The target was a bacterial DUF4389 domain-containing protein, or possibly one domain of it. Its site was a largely hydrophobic surface formed by helices and nearby loops, and the binder was a helical miniprotein of 86 residues.

Target sequence: MDGPDNTRDGFKASRSQIGIRLLYTLFYLLVFELLKTTVQLCTLFQYGHLLIVRGANDPVRNFSNRVIAYAYQVMRFITLNGNERPFPFTDLPPELEPPAARVHFD

Starting binder: PIEIIKKMLLYIPMKLVLDFADNMKPEIDENMPEDEKKELKKLKKKLEKSIKSGKIDKEAYKIMKKILKILIKFFIKVIIKKAEEN

Folding the sequences together gives this model.
Amino acid sequence: MDGPDNTRDGFKASRSQIGIRLLYTLFYLLVFELLKTTVQLCTLFQYGHLLIVRGANDPVRNFSNRVIAYAYQVMRFITLNGNERPFPFTDLPPELEPPAARVHFD
Amino acid sequence: PIEIIKKMLLYIPMKLVLDFADNMKPEIDENMPEDEKKELKKLKKKLEKSIKSGKIDKEAYKIMKKILKILIKFFIKVIIKKAEEN
Repeated sequence: MDGPDNTRDGFKASRSQIGIRLLYTLFYLLVFELLKTTVQLCTLFQYGHLLIVRGANDPVRNFSNRVIAYAYQVMRFITLNGNERPFPFTDLPPELEPPAARVHFD
Repeated sequence: PIEIIKKMLLYIPMKLVLDFADNMKPEIDENMPEDEKKELKKLKKKLEKSIKSGKIDKEAYKIMKKILKILIKFFIKVIIKKAEEN
């Protein structure tokens, strides 16, 4: 019963392997700050664009939608909910959902 | 190990800027002057080549910043043009 199924610890790994994942996690915490900043800039740009032009910028909507997918993967990794190392160790993920067809303000 | 971390931290924003430029291509093709389009293409190629060769250094970072500056200036022009049409 002690085989690979020791779920109380939730680990198959030695303390050195946990330490290695901690190092990756510290790196991805920095990446997450970059992604947070990117989202904030996209948001500020979009609302500036909306107020001046009365319409959303679709290219920026599409870009930010892809940033969301990458940020999601990073968050899953750093919270131990995903095991695949996000970009740059793997390719950028596909979008989670397509952008909404229309932006509503009602 | 510090040099590897620096390269990775520079690579991610470079990739994001290139991806941003790619998403902007319809607006760029329609609204950007040809001379700026040529420079943007040249800088994108230089940055992509630098990344492929593994030269993720200060020179590549400068190229990324030039690309971003062109894109930001372009977007300001597009917003002003659209505001004038409204």

In the starting model, binder helix 1 ran from target F27, L30, L34 and the F87/P88/F89 loop across to target F63, R66, P59 and V60. Binder helix 3 lay against target F45, H49, I52 and V53. All structures and outcomes here came from computation, with no lab measurement behind them. Each trial was compared with the parent sequence, meaning the best design up to that point.

The first trial, N23Q in binder helix 1, ranked higher than the starting design. The asparagine had rested on target F63 and hydrogen-bonded to target R66. Glutamine kept the F63 contact without the hydrogen bond, while binder D19 gained packing against F63 and R66, and binder I12 lost touch with target F27. The extra methylene may have suited the aromatic surface and let the helix settle a little differently. N23Q was carried forward.

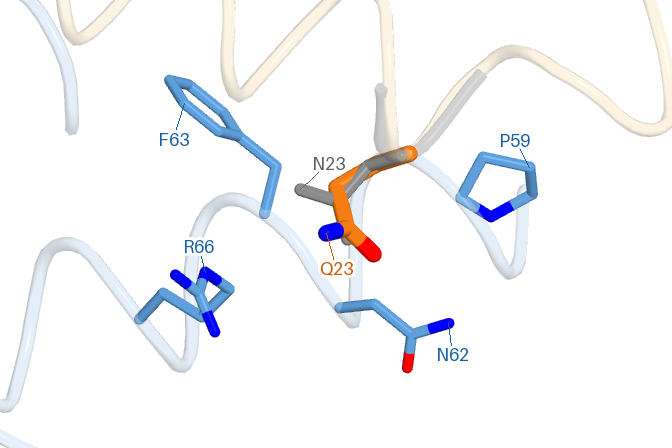
N23Q near target P59, N62, F63 and R66, with the old side chain in gray, the new one in orange and target residues in blue. Throughout, dashed lines are the polar contacts of just the one model drawn; the discussion ignores those that don't recur across predictions.

D19E, one turn back along the helix, was predicted to be neutral. Both acids formed a salt bridge with target R66 and touched target F63, though glutamate no longer packed against the arginine. The charge pair apparently tolerated either length, and the parent sequence kept D19.

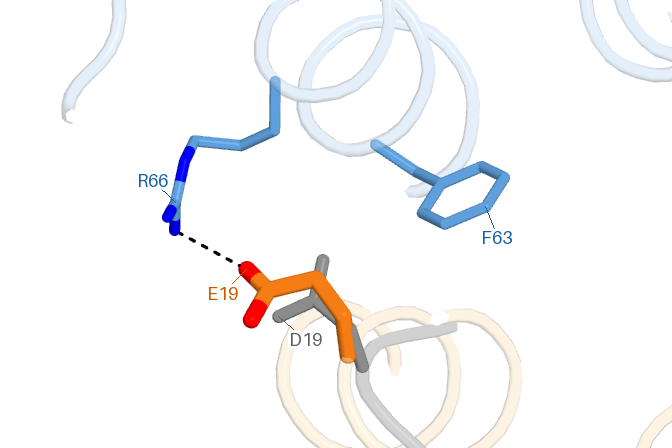
D19E beside target F63 and R66.

In helix 3, I79A scored below the parent sequence. Isoleucine had packed against target F45, H49 and I52, whereas alanine only grazed H49 and V53. Trimming a branched hydrophobic side chain to a methyl group probably left that patch poorly covered. The substitution was not kept from this trial.

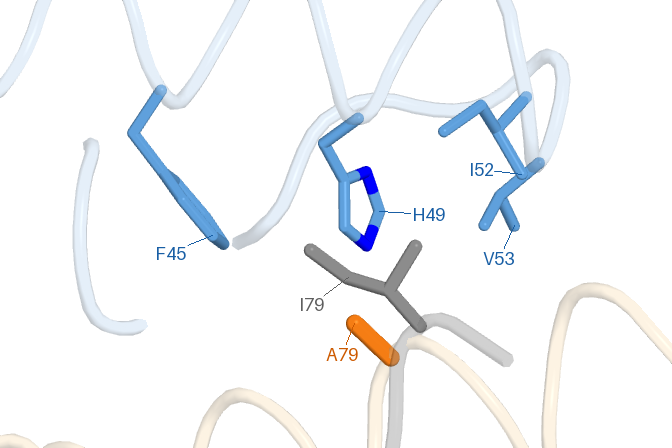
I79A with target F45, H49, I52 and V53.

The predicted effect of F20E, in helix 1, was strongly negative. The binder's phenylalanine had lain against target F63, and with glutamate there the complex could not be modelled with confidence. A carboxylate is costly to strip of water, so it was probably a poor replacement for a ring on this nonpolar surface.

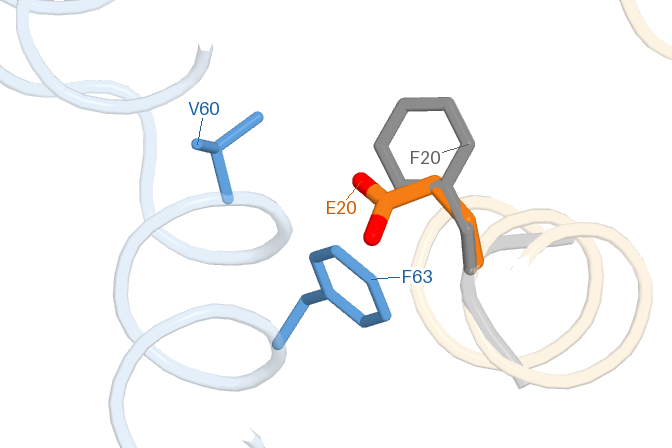
F20E overlaid on the parent's pose, with target V60 and F63.

The double substitution M8L/L16K ranked far lower than the parent sequence and gave no reliable binding pose. Binder M8 had packed against target F27, P88 and F89, while binder L16 had made light contact with target L34, L35 and F63. A lysine charge among those hydrophobic residues was a plausible cause, but a contribution from the shorter, branched leucine at position 8 could not be excluded.

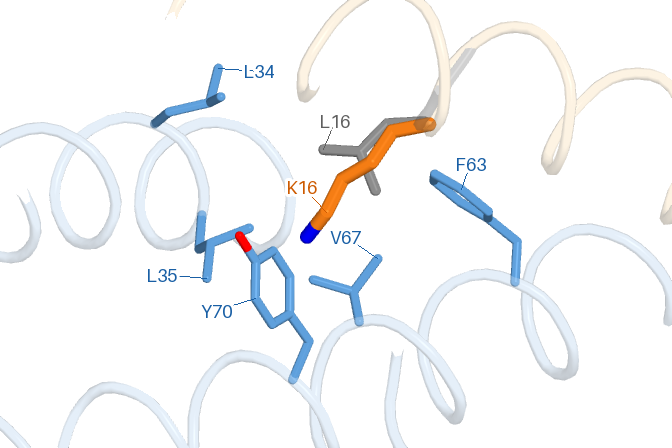
L16K overlaid on the parent's pose, among target L34, L35, F63, V67 and Y70.

L16E also scored far below the parent sequence, again without a trustworthy pose. Here position 16 changed alone, which showed that it mattered more than the leucine's light contacts suggested. A side chain can face a water-excluding part of an interface without pressing hard on anything, and a charge in such a place would be expected to be disruptive.

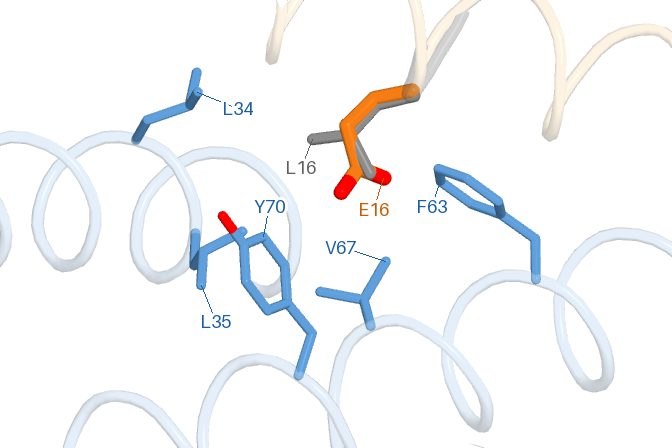
L16E overlaid on the parent's pose, with target L34, L35, F63, V67 and Y70.

L16A/F20D was predicted to be strongly deleterious, and the binder could not be placed confidently on the target. The pair removed two large hydrophobic side chains from consecutive turns of helix 1, both of which had reached target F63. Given the F20E result, the aspartate alone might have been enough, so this trial did not establish how alanine would fare at position 16.

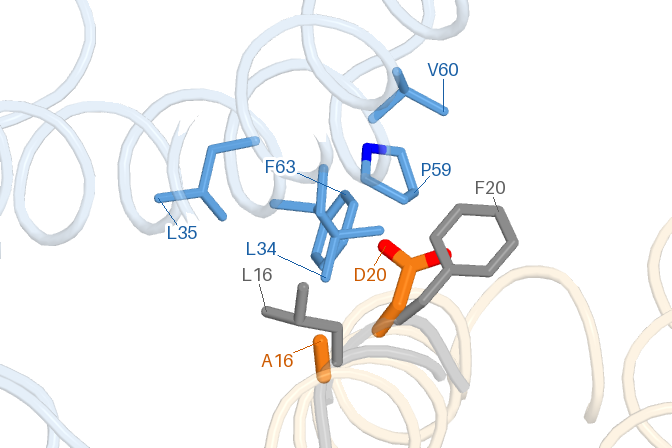
L16A/F20D overlaid on the parent's pose, with target L34, L35, P59, V60 and F63.

With L16F, the design ranked far lower and once more lacked a dependable pose. Phenylalanine is hydrophobic like leucine, so hydrophobicity alone did not satisfy this position. The larger, rigid ring may not have fitted the space by target L34, L35 and F63, though there were no reliable new contacts to confirm that.

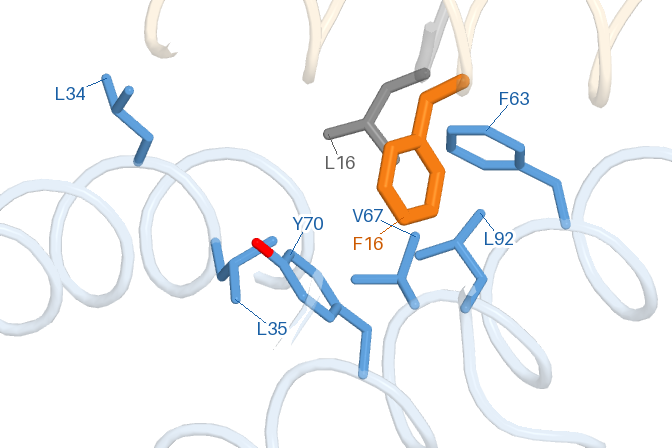
L16F among target L34, L35, F63, V67, Y70 and L92.

F75Q/I79A, both in helix 3, scored far above the parent sequence. Binder F75 had packed against target F45 and V60. Glutamine kept the F45 contact and added a hydrogen bond to target N57, a polar loop residue that a phenyl ring could not pair with in that way. A79 again only brushed target H49 and V53. Elsewhere, binder L16 packed against target F63, F20 against V60 and A83 against I52, while binder D19 lost its F63 contact.

Since I79A alone had ranked lower against the same parent, adding F75Q was what reversed the result. The new hydrogen bond and a closer seating of helix 1 were plausible reasons. F75Q was never tried alone, however, so it remained unknown whether the alanine helped in this setting or was merely tolerated. Both substitutions were carried forward.

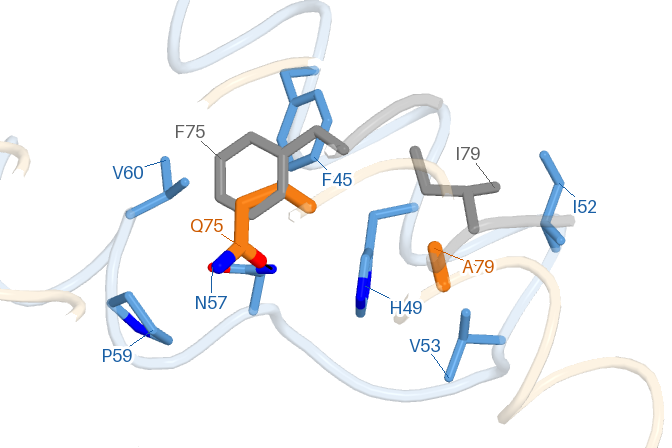
F75Q/I79A with target F45, H49, I52, V53, N57, P59 and V60.

Q23N, which restored the original residue, had a negative predicted effect. Glutamine had by then been packing against target P59, N62 and F63. Asparagine kept N62 and hydrogen-bonded to the backbone of P59 but lost F63, and binder Q75 also lost its packing on target F45. As in the first trial, asparagine ranked lower despite making a hydrogen bond, which suggested that packing counted for more here. Q23 stayed.

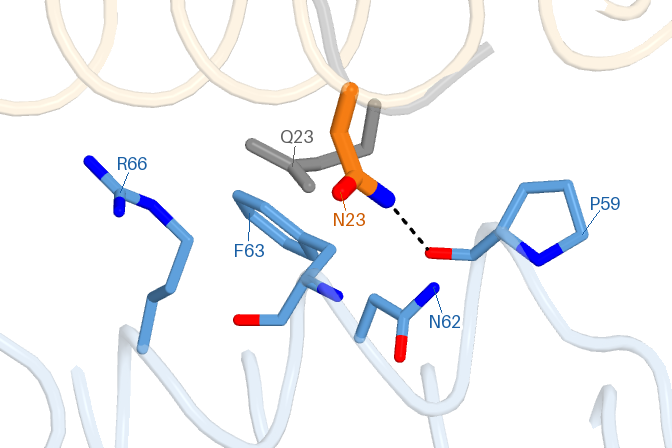
Q23N near target P59, N62, F63 and R66.

L16H ranked far below the parent sequence. The leucine's packing against target F63 gave way to a complex with no convincing pose. Histidine is both a rigid ring and polar, so it may have combined the drawbacks of the earlier substitutions at this position.

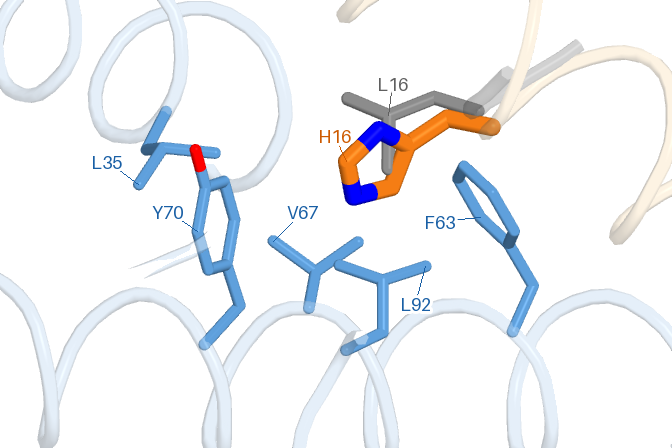
L16H with target L35, F63, V67, Y70 and L92.

Q23L scored about level with the parent sequence and was not adopted. Leucine packed against target N62, F63 and R66, giving up P59. Binder D19 lost both its packing and its salt bridge with R66, and binder Q75 lost its packing on target F45. Position 23 thus did not seem to need an amide, and the extra nonpolar surface that both leucine and glutamine offer over asparagine may have been what counted. The salt bridge also appeared dispensable in this variant, perhaps because the new packing compensated.

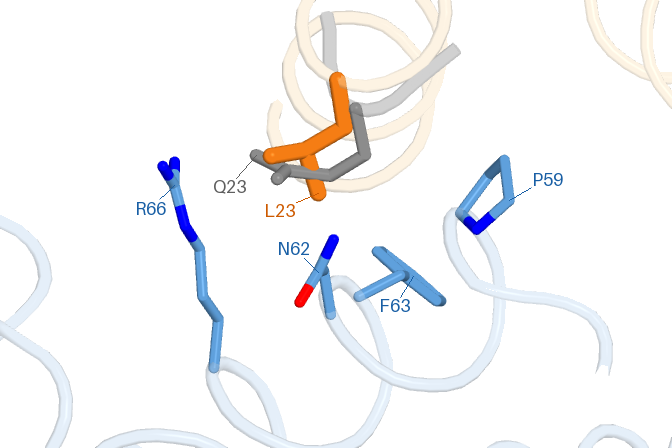
Q23L beside target P59, N62, F63 and R66.

Near the start of helix 1, L9V was predicted to be deleterious. Leucine had packed against target F27 and L30, but valine made only a glancing contact with F27. Being one carbon shorter, it probably could not reach across to this patch, and its lower helix propensity may have added to the cost. L9 was retained.

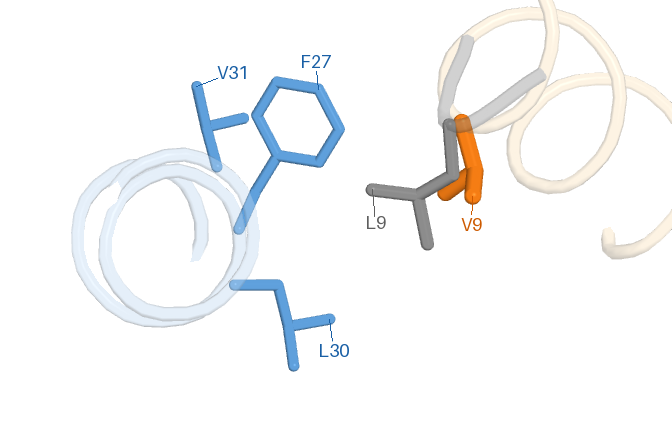
L9V with target F27, L30 and V31.

The predicted effect of L16Q was strongly negative. This variant did keep a pose, and glutamine packed against target F63 just as leucine had, so the contacts did not explain the drop. Together with the other substitutions here, it suggested a need for a side chain that was both nonpolar and shaped like leucine.

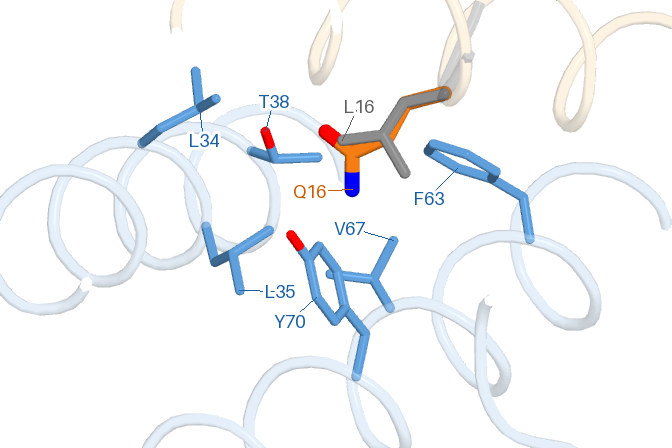
L16Q among target L34, L35, T38, F63, V67 and Y70.

D19H/N86F scored far below the parent sequence. Histidine packed against target F63 and R66 but lacked the aspartate's salt bridge. At the binder's C-terminus, N86 had hydrogen-bonded to the backbone of target V53, whereas phenylalanine found no lasting contact. Binder K15 also lost touch with target L92. Two polar interactions disappeared together, so the drop could not be assigned to either substitution, particularly as Q23L had lost the same salt bridge without penalty.

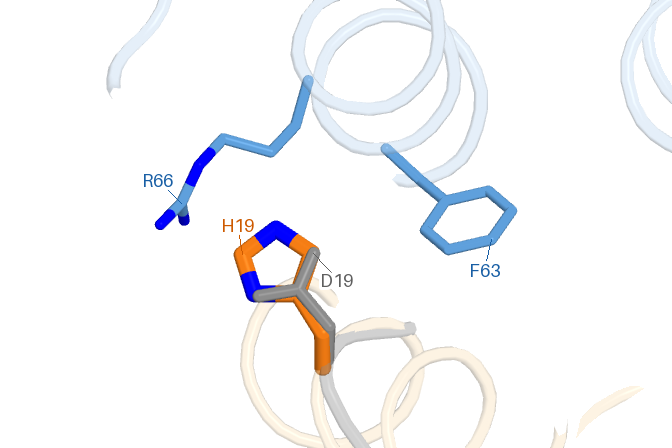
D19H beside target F63 and R66.

P13G, in helix 1, ranked higher than the parent sequence. Proline had packed against target L34, and glycine made no consistent target contact. Binder L9 gained target V31 and binder D19 regained target F63, while binder M8 lost target P88 and binder K15 lost target L92. Proline lacks the backbone NH that a helix uses for hydrogen bonding, so removing it may have let helix 1 lie better along the site, even though glycine is itself a poor helix former. P13G was kept.

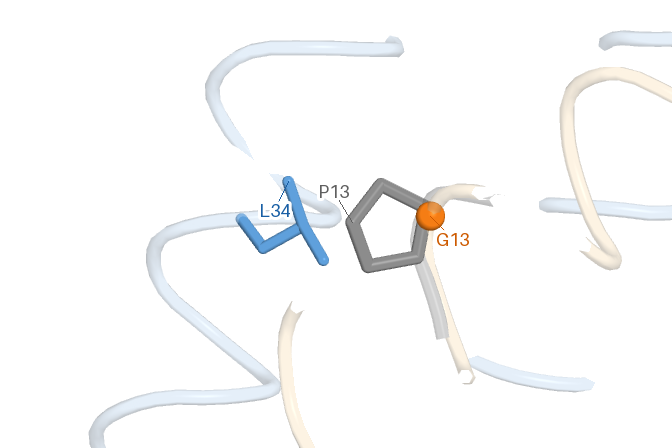
P13G next to target L34.

The best design overall therefore carried P13G/N23Q/F75Q/I79A. It ranked far higher than the starting binder, and its interface was predicted with confidence.

Final binder: PIEIIKKMLLYIGMKLVLDFADQMKPEIDENMPEDEKKELKKLKKKLEKSIKSGKIDKEAYKIMKKILKILIKFQIKVAIKKAEEN

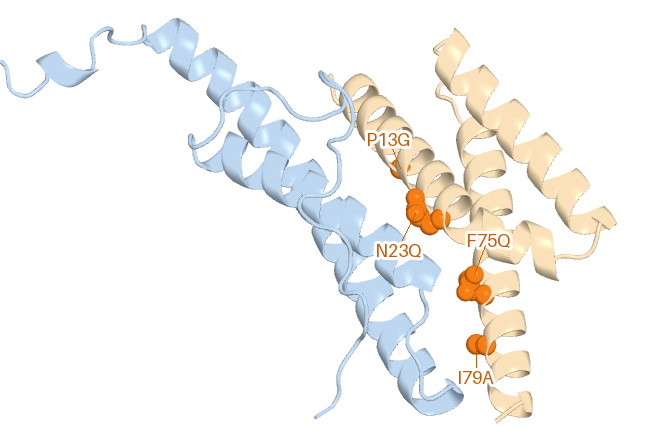
The whole final complex, with the target in pale blue, the binder in pale orange and the side chains that differ from the start as orange spheres.

Taken together, the predictions favored a hydrophobic face on binder helix 1. They preferred leucine to valine at position 9, against target F27, L30 and V31, and kept L16 and F20 against target F63, with F20 also reaching V60. Binder M8, Y11, I12 and K15 covered the target's F87/P88/F89 loop in the final model, though none was tested alone. Position 23 suited glutamine or leucine, position 19 accepted either acid opposite target R66, and position 13 did better with glycine than proline.

On helix 3, they favored Q75, hydrogen-bonded to target N57, in combination with A79. Binder K82, A83 and the terminal N86 held the edge at target I52 and V53. The changes to avoid, by these predictions, were charged, polar or aromatic replacements for L16, an acid at position 20, asparagine at 23, shortening L9, trimming I79 while F75 remained, and making D19H and N86F together.